# Reshaping a minibinder for the collagen VI alpha-6 VWFA domain

An exposed valine among arginines and lysines is the landmark of this site on a VWFA domain of the human collagen alpha-6(VI) chain. The starting binder is an acidic, three-helix protein of 68 residues.

Target: DVVFLLDMSINGSEENFDYLKGFLEESVSALDIKENCMRVGLVAYSNETKVINSLSMGINKSEVLQHIQNLSPRTGKAYTGAAIKKLRKEVFSARNGSRKNQGVPQIAVLVTHRDSEDNVTKAAVNLRREGVTIFTLGIEGASDTQLEKIASHPAEQYVSKLKTFADLAAHNQTFLKKLRNQI

Starting binder: GEFTEEEEEEEERQEEIEDRVDAVMDRLFPDLFDEMEANGASSEDLAELESVYLYIRDQVYAAVEAQQ

However reasonable they look, all structures and binding effects here are computed, and none is measured.

That valine, target V125, meets binder helix 3. Helix 1 presents carboxylates to target R88, K89, R95 and K122, while helix 2 reaches target N119, T121 and K149. Each candidate is built on, and compared with, the best design so far, called the reference. Substitutions come in groups, so individual credit is always an inference.

## 1. E11Y, E18S, L54N

With E11Y, E18S and L54N, the candidate outperforms the starting design in silico. On helix 1, S18 trades a salt bridge to target R88 for a hydrogen bond to K89, plausibly relieving repulsion from target E130. Y11 still rests against target A94 and R95, without the former backbone hydrogen bonds. On helix 3, N54 leaves target V125 but stays against R129. All three carry forward.

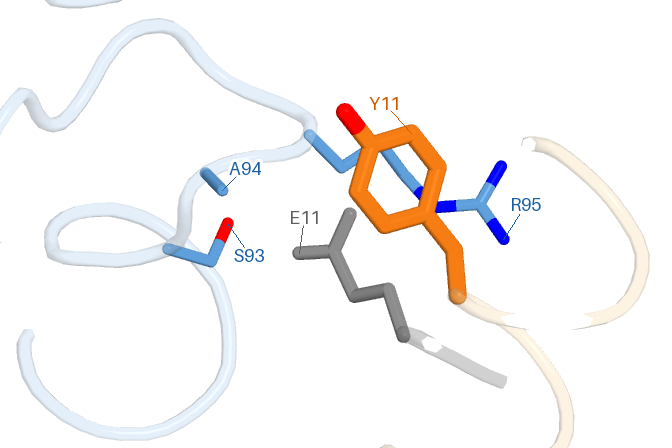
E11Y beside target S93, A94 and R95, with the old side chain gray, the new one orange and target residues blue. Only one of the repeated predictions is pictured each time, with dashes for its possible hydrogen bonds; the discussion ignores those that don't recur across predictions.

## 2. F3V, S18E, Y53W

Combining F3V, S18E and Y53W underperforms the reference in silico. The smaller V3, in the N-terminal loop, loses target R95. E18 regains the bridge to target R88, along with the unfavorable proximity to E130. On helix 3, W53 keeps target V125 and the N126 hydrogen bond while reaching K122. None is kept.

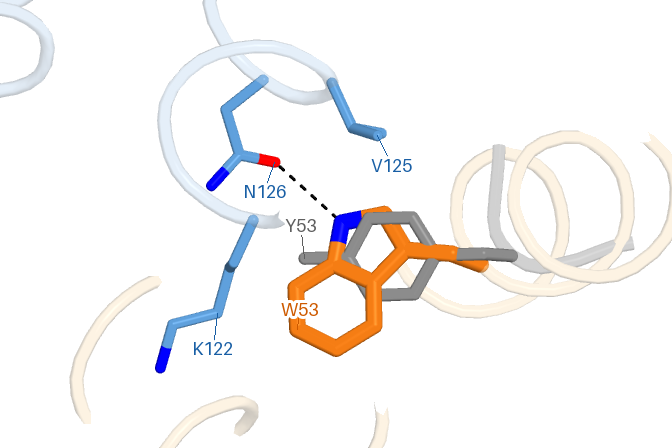
Y53W with target K122, V125 and N126.

## 3. F3Y, A47I, R57W

The candidate carrying F3Y, A47I and R57W outperforms the reference in silico. Y3, with its added hydroxyl, hydrogen-bonds to target Q102 and the S98 backbone. On helix 3, I47 reaches target H153, where alanine had no stable contact. W57 gives up a salt bridge to target E130 and lies against R129; removing a positive charge near target R88 may also help. This becomes the reference.

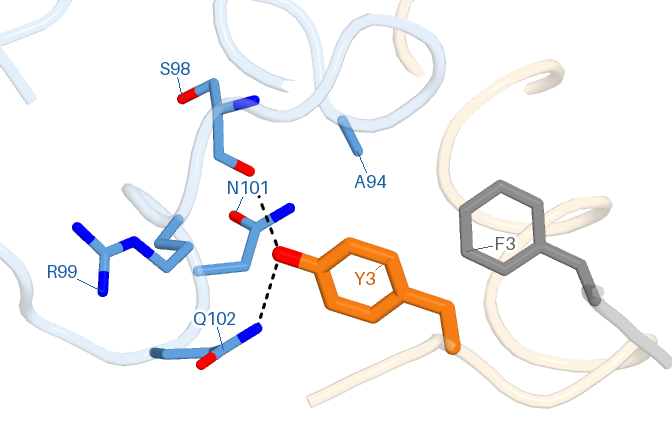
F3Y with target A94, S98, R99, N101 and Q102, the old binder superimposed on the new pose.

## 4. R13K, E15A, E65N

Together, R13K, E15A and E65N underperform in silico and are dropped. Alanine removes the helix 1 salt bridge to target R95, and binder Y3 loses target Q102. Positions 13 and 65 have no lasting target contact before or after, though indirect effects remain possible.

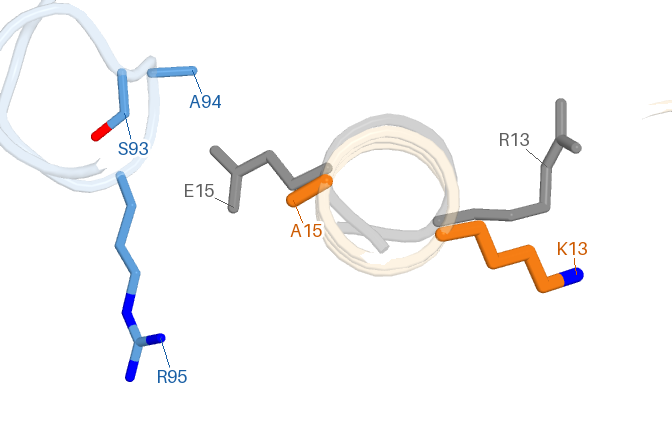
E15A and R13K, shown with target S93, A94 and R95.

## 5. Y3R, E15L, Y53N

Y3R, E15L and Y53N underperform by a wide margin in silico. R3 replaces the tyrosine's hydrogen bonds with a positive charge beside target R95, just as L15 gives up its bridge to that arginine. The small, polar N53 only grazes target V125, which the ring had covered. Repulsion and lost packing are both plausible costs, and the reference stands.

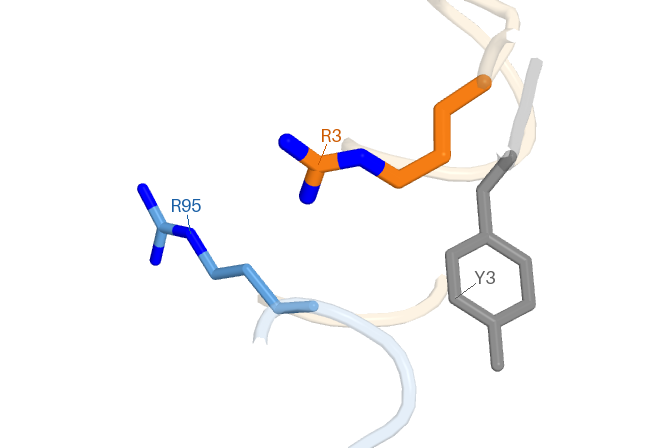
Y3R beside target R95, with the old binder superimposed on the new pose.

## 6. Y11F, F33Y, E37D

In silico, the Y11F, F33Y and E37D candidate underperforms. F11 keeps target A94 and N101. On helix 2, Y33 adds contact with target K122, and D37 retains the K149 bridge while hydrogen-bonding to N119 and T121. Elsewhere, hydrogen bonds disappear between binder Y3 and target S98, and between the binder's F29 backbone and target K122, perhaps outweighing those gains. The set is discarded.

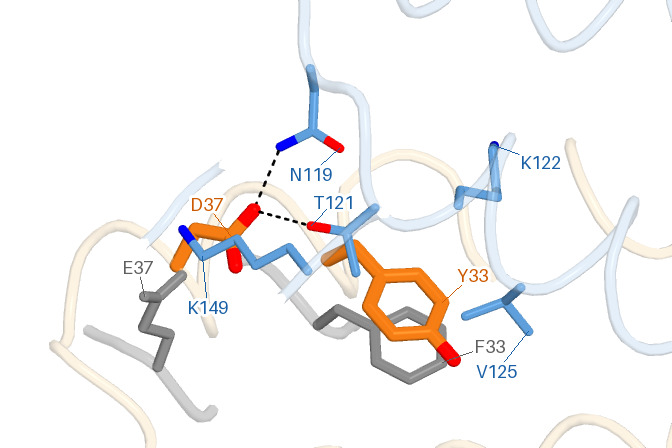
F33Y and E37D among target N119, T121, K122, V125 and K149.

## 7. Y3V, S18D, W57Y

With Y3V, S18D and W57Y, the design heavily underperforms in silico. Valine keeps none of the loop tyrosine's contacts, probably for lack of reach. D18 loses the hydrogen bond to target R88 and only brushes K89. Y57 stays against target R129 and adds a hydrogen bond to it. Nothing carries forward.

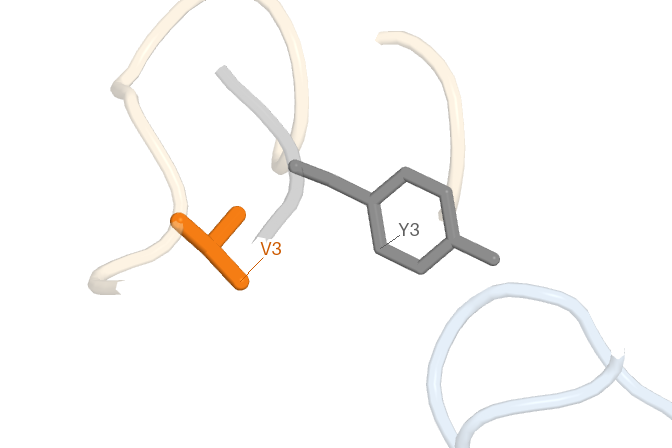
Y3V, with the old binder superimposed on the new pose and no target residue near enough to draw.

## 8. Y11D, S43K, D58L

Y11D, S43K and D58L jointly outperform the reference in silico. On helix 3, K43 forms a salt bridge with target E148, an acidic spot that serine left unused. That is the likeliest gain, since D11 only skims target A94 and R95, and L58 loses a marginal contact with R129. Binder Y3 gives up its hydrogen bonds and settles against target R95. All three are kept.

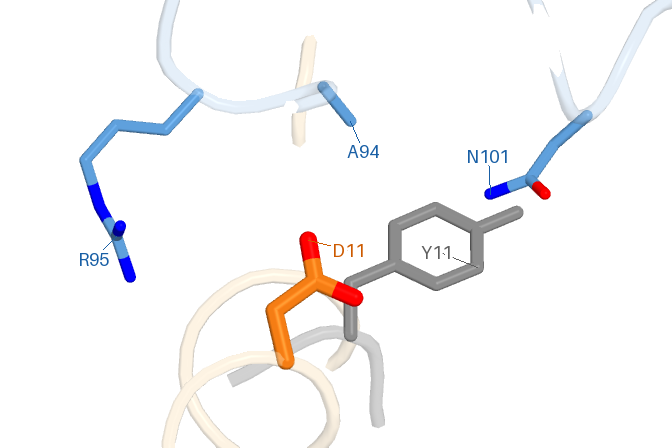
Y11D near target A94, R95 and N101.

## 9. D19G, M25R, N54Y

The combination of D19G, M25R and N54Y underperforms severely in silico. It cannot be placed reliably on the target, so its contacts are unknown. In the reference, D19 pairs with target K89, M25 lies near K122, and N54 hydrogen-bonds to R129. Glycine might weaken helix 1, arginine might repel the lysine, and tyrosine might crowd the interface. The reference is unchanged.

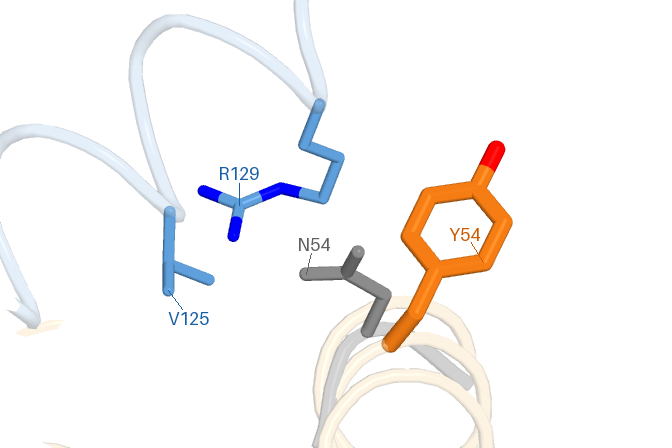
N54Y with target V125 and R129, the variant superimposed on the earlier design's pose.

## 10. W57Y, L58D, E65N

Introducing W57Y, L58D and E65N gives a candidate that underperforms in silico and is set aside. Y57 remains against target R129 and hydrogen-bonds to R88, but binder S18 loses its own bond to R88. D58 recovers only a glancing contact with target R129, and N65 stays off the interface. The smaller ring may cover the arginine less well.

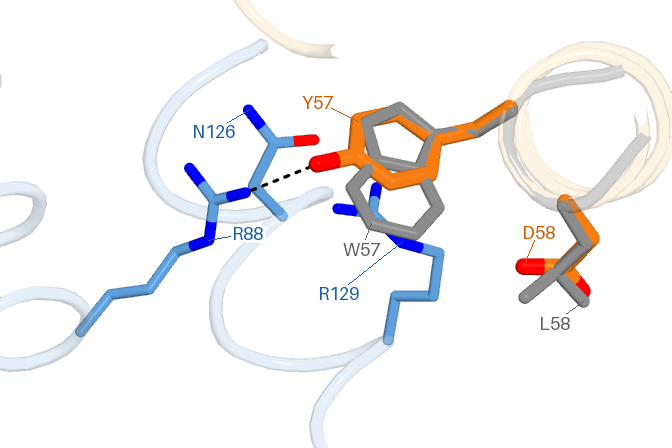
W57Y and L58D with target R88, N126 and R129.

## 11. E15D, D19E, D34T

E15D, D19E and D34T underperform as a group in silico. The shorter D15 loses target R95, and the longer E19 loses its bridge to K89, while T34 preserves the hydrogen bond to N119. Both helix 1 substitutions conserve charge, suggesting that carboxylate placement matters too. None is retained.

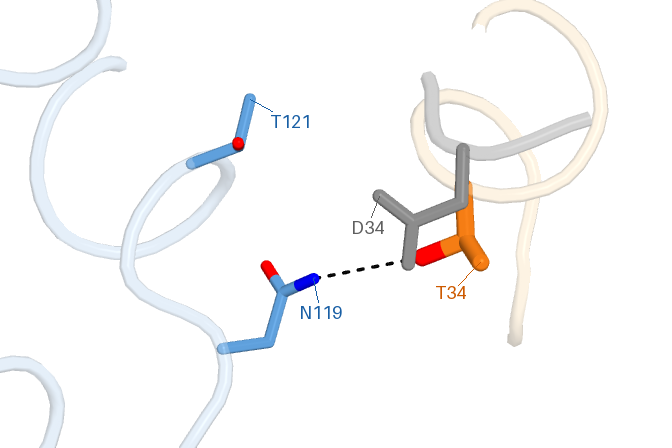
D34T beside target N119 and T121.

## 12. S18D, V52G, Y53F

The S18D, V52G and Y53F candidate underperforms in silico, leaving the reference in place. D18 turns hydrogen bonds with target R88 and K89 into salt bridges, but brings negative charge near E130. F53 keeps target K122 and V125. Position 52 has no stable target contact, although glycine there could destabilize helix 3.

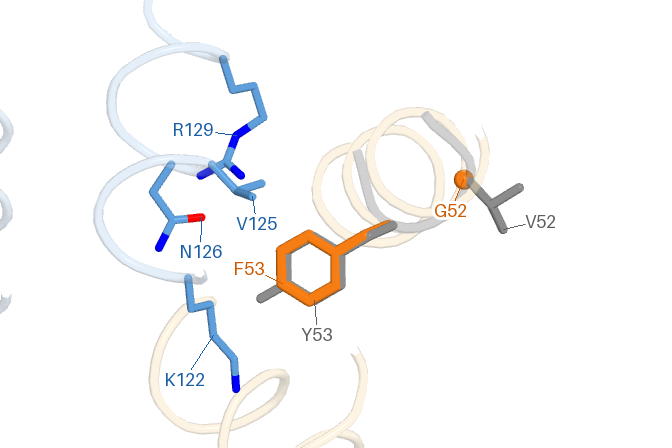
Y53F and V52G with target K122, V125, N126 and R129.

## 13. N54D, W57Y, E65N

In silico, N54D, W57Y and E65N underperform the reference. D54 converts a hydrogen bond with target R129 into a salt bridge, and Y57 still lies along that arginine. As in candidate 10, which shares W57Y and E65N, binder S18 loses its hydrogen bond to target R88, a possible common cost. These are dropped.

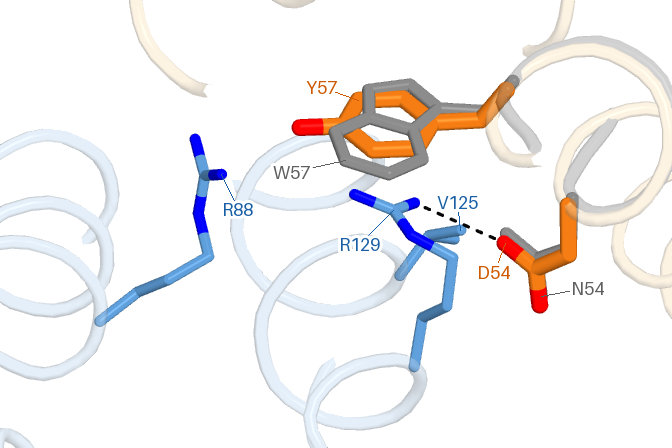
N54D and W57Y with target R88, V125 and R129.

## 14. L32I, D34E, M36A

With L32I, D34E and M36A, all on helix 2, the candidate outperforms the reference in silico and replaces it. E34 hydrogen-bonds to target N119 just as aspartate does, and positions 32 and 36 stay off the interface. The contacts do not explain the gain.

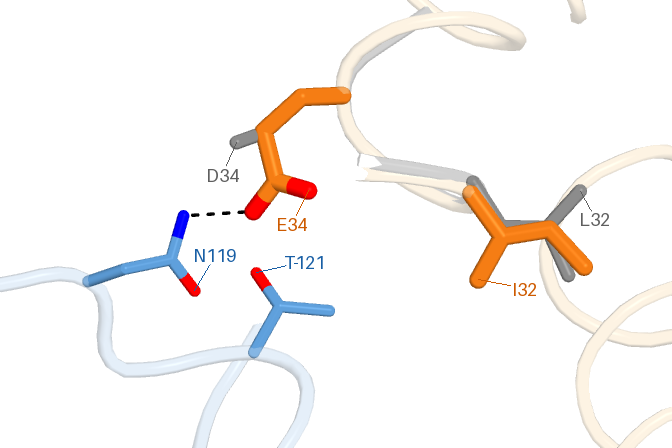
D34E and L32I, shown with target N119 and T121.

## 15. E15S, V24I, Y61F

E15S, V24I and Y61F roughly match the reference in silico and are not adopted. S15 loses the bridge to target R95, while positions 24 and 61 make no lasting target contact. Either that bridge is dispensable or the other substitutions compensate, so its loss alone may not explain candidates 4, 5 and 11.

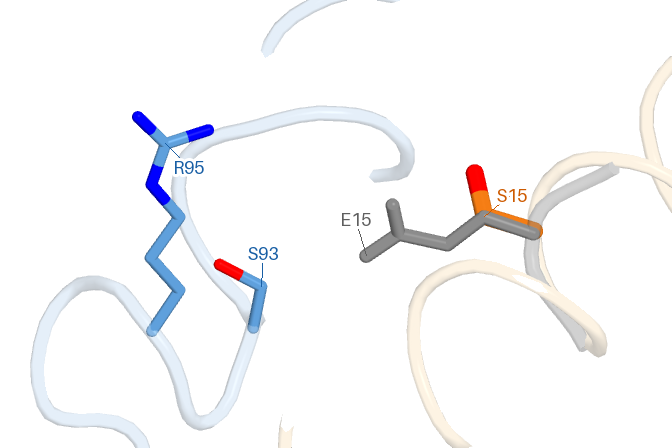
E15S near target S93 and R95.

## 16. Q14N, N39A, Y53W

Q14N, N39A and Y53W together underperform in silico and are not kept. W53 retains target K122 and V125 and adds a hydrogen bond to N126, while positions 14 and 39 remain outside the interface. The contacts offer no clear cause.

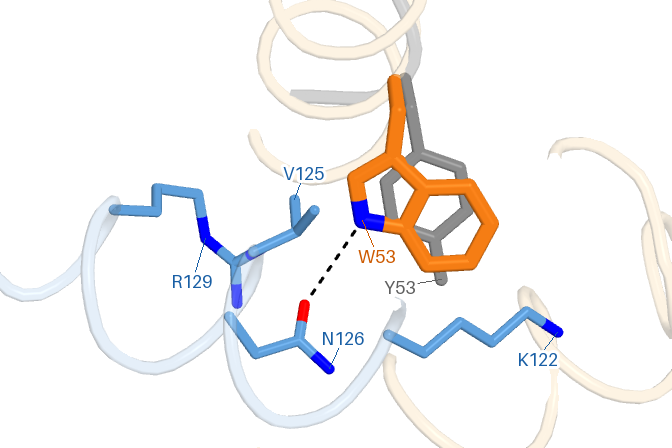
Y53W among target K122, V125, N126 and R129.

## What the predictions favor

The best design is candidate 14, which accumulates the substitutions from candidates 1, 3, 8 and 14 and far outperforms the start in silico.

Final binder: GEYTEEEEEEDERQEEISDRVDAVMDRLFPDIFEEAEANGASKEDLIELESVYNYIWLQVYAAVEAQQ

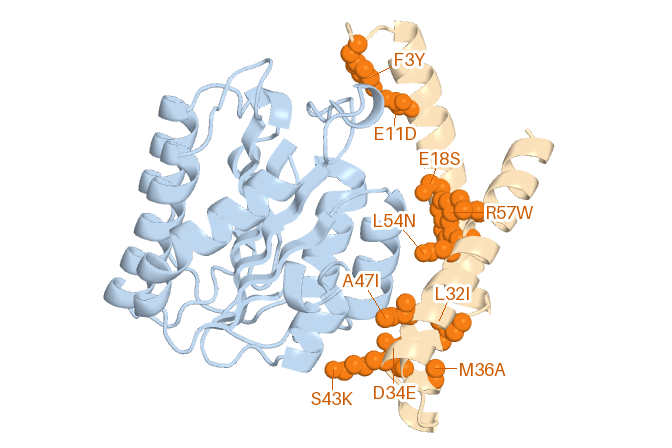
The final complex, with the target pale blue, the binder pale orange and side chains that differ from the start as orange spheres.

The predictions favor an acidic face matched to the target's basic residues: binder D19 and D22 at the R88/K89 pair, D26 at K122, E37 at K149 and E50 at R128. Binder E15 bridges to target R95 but may be replaceable, and binder K43 supplies the opposite charge for target E148.

For packing, the favored binder has F33 and Y53 over target V125, I47 against H153, W57 along R129 and an aromatic residue at position 3 beside A94 and R95. Neutral hydrogen-bonding side chains suit binder positions 18 (serine) and 54 (asparagine).

Bearing in mind that no substitution is tested alone, the predictions disfavor acids at binder position 18, near target E130, as well as valine or arginine at 3, replacement of Y53, tyrosine at 57 and glycine within the helices.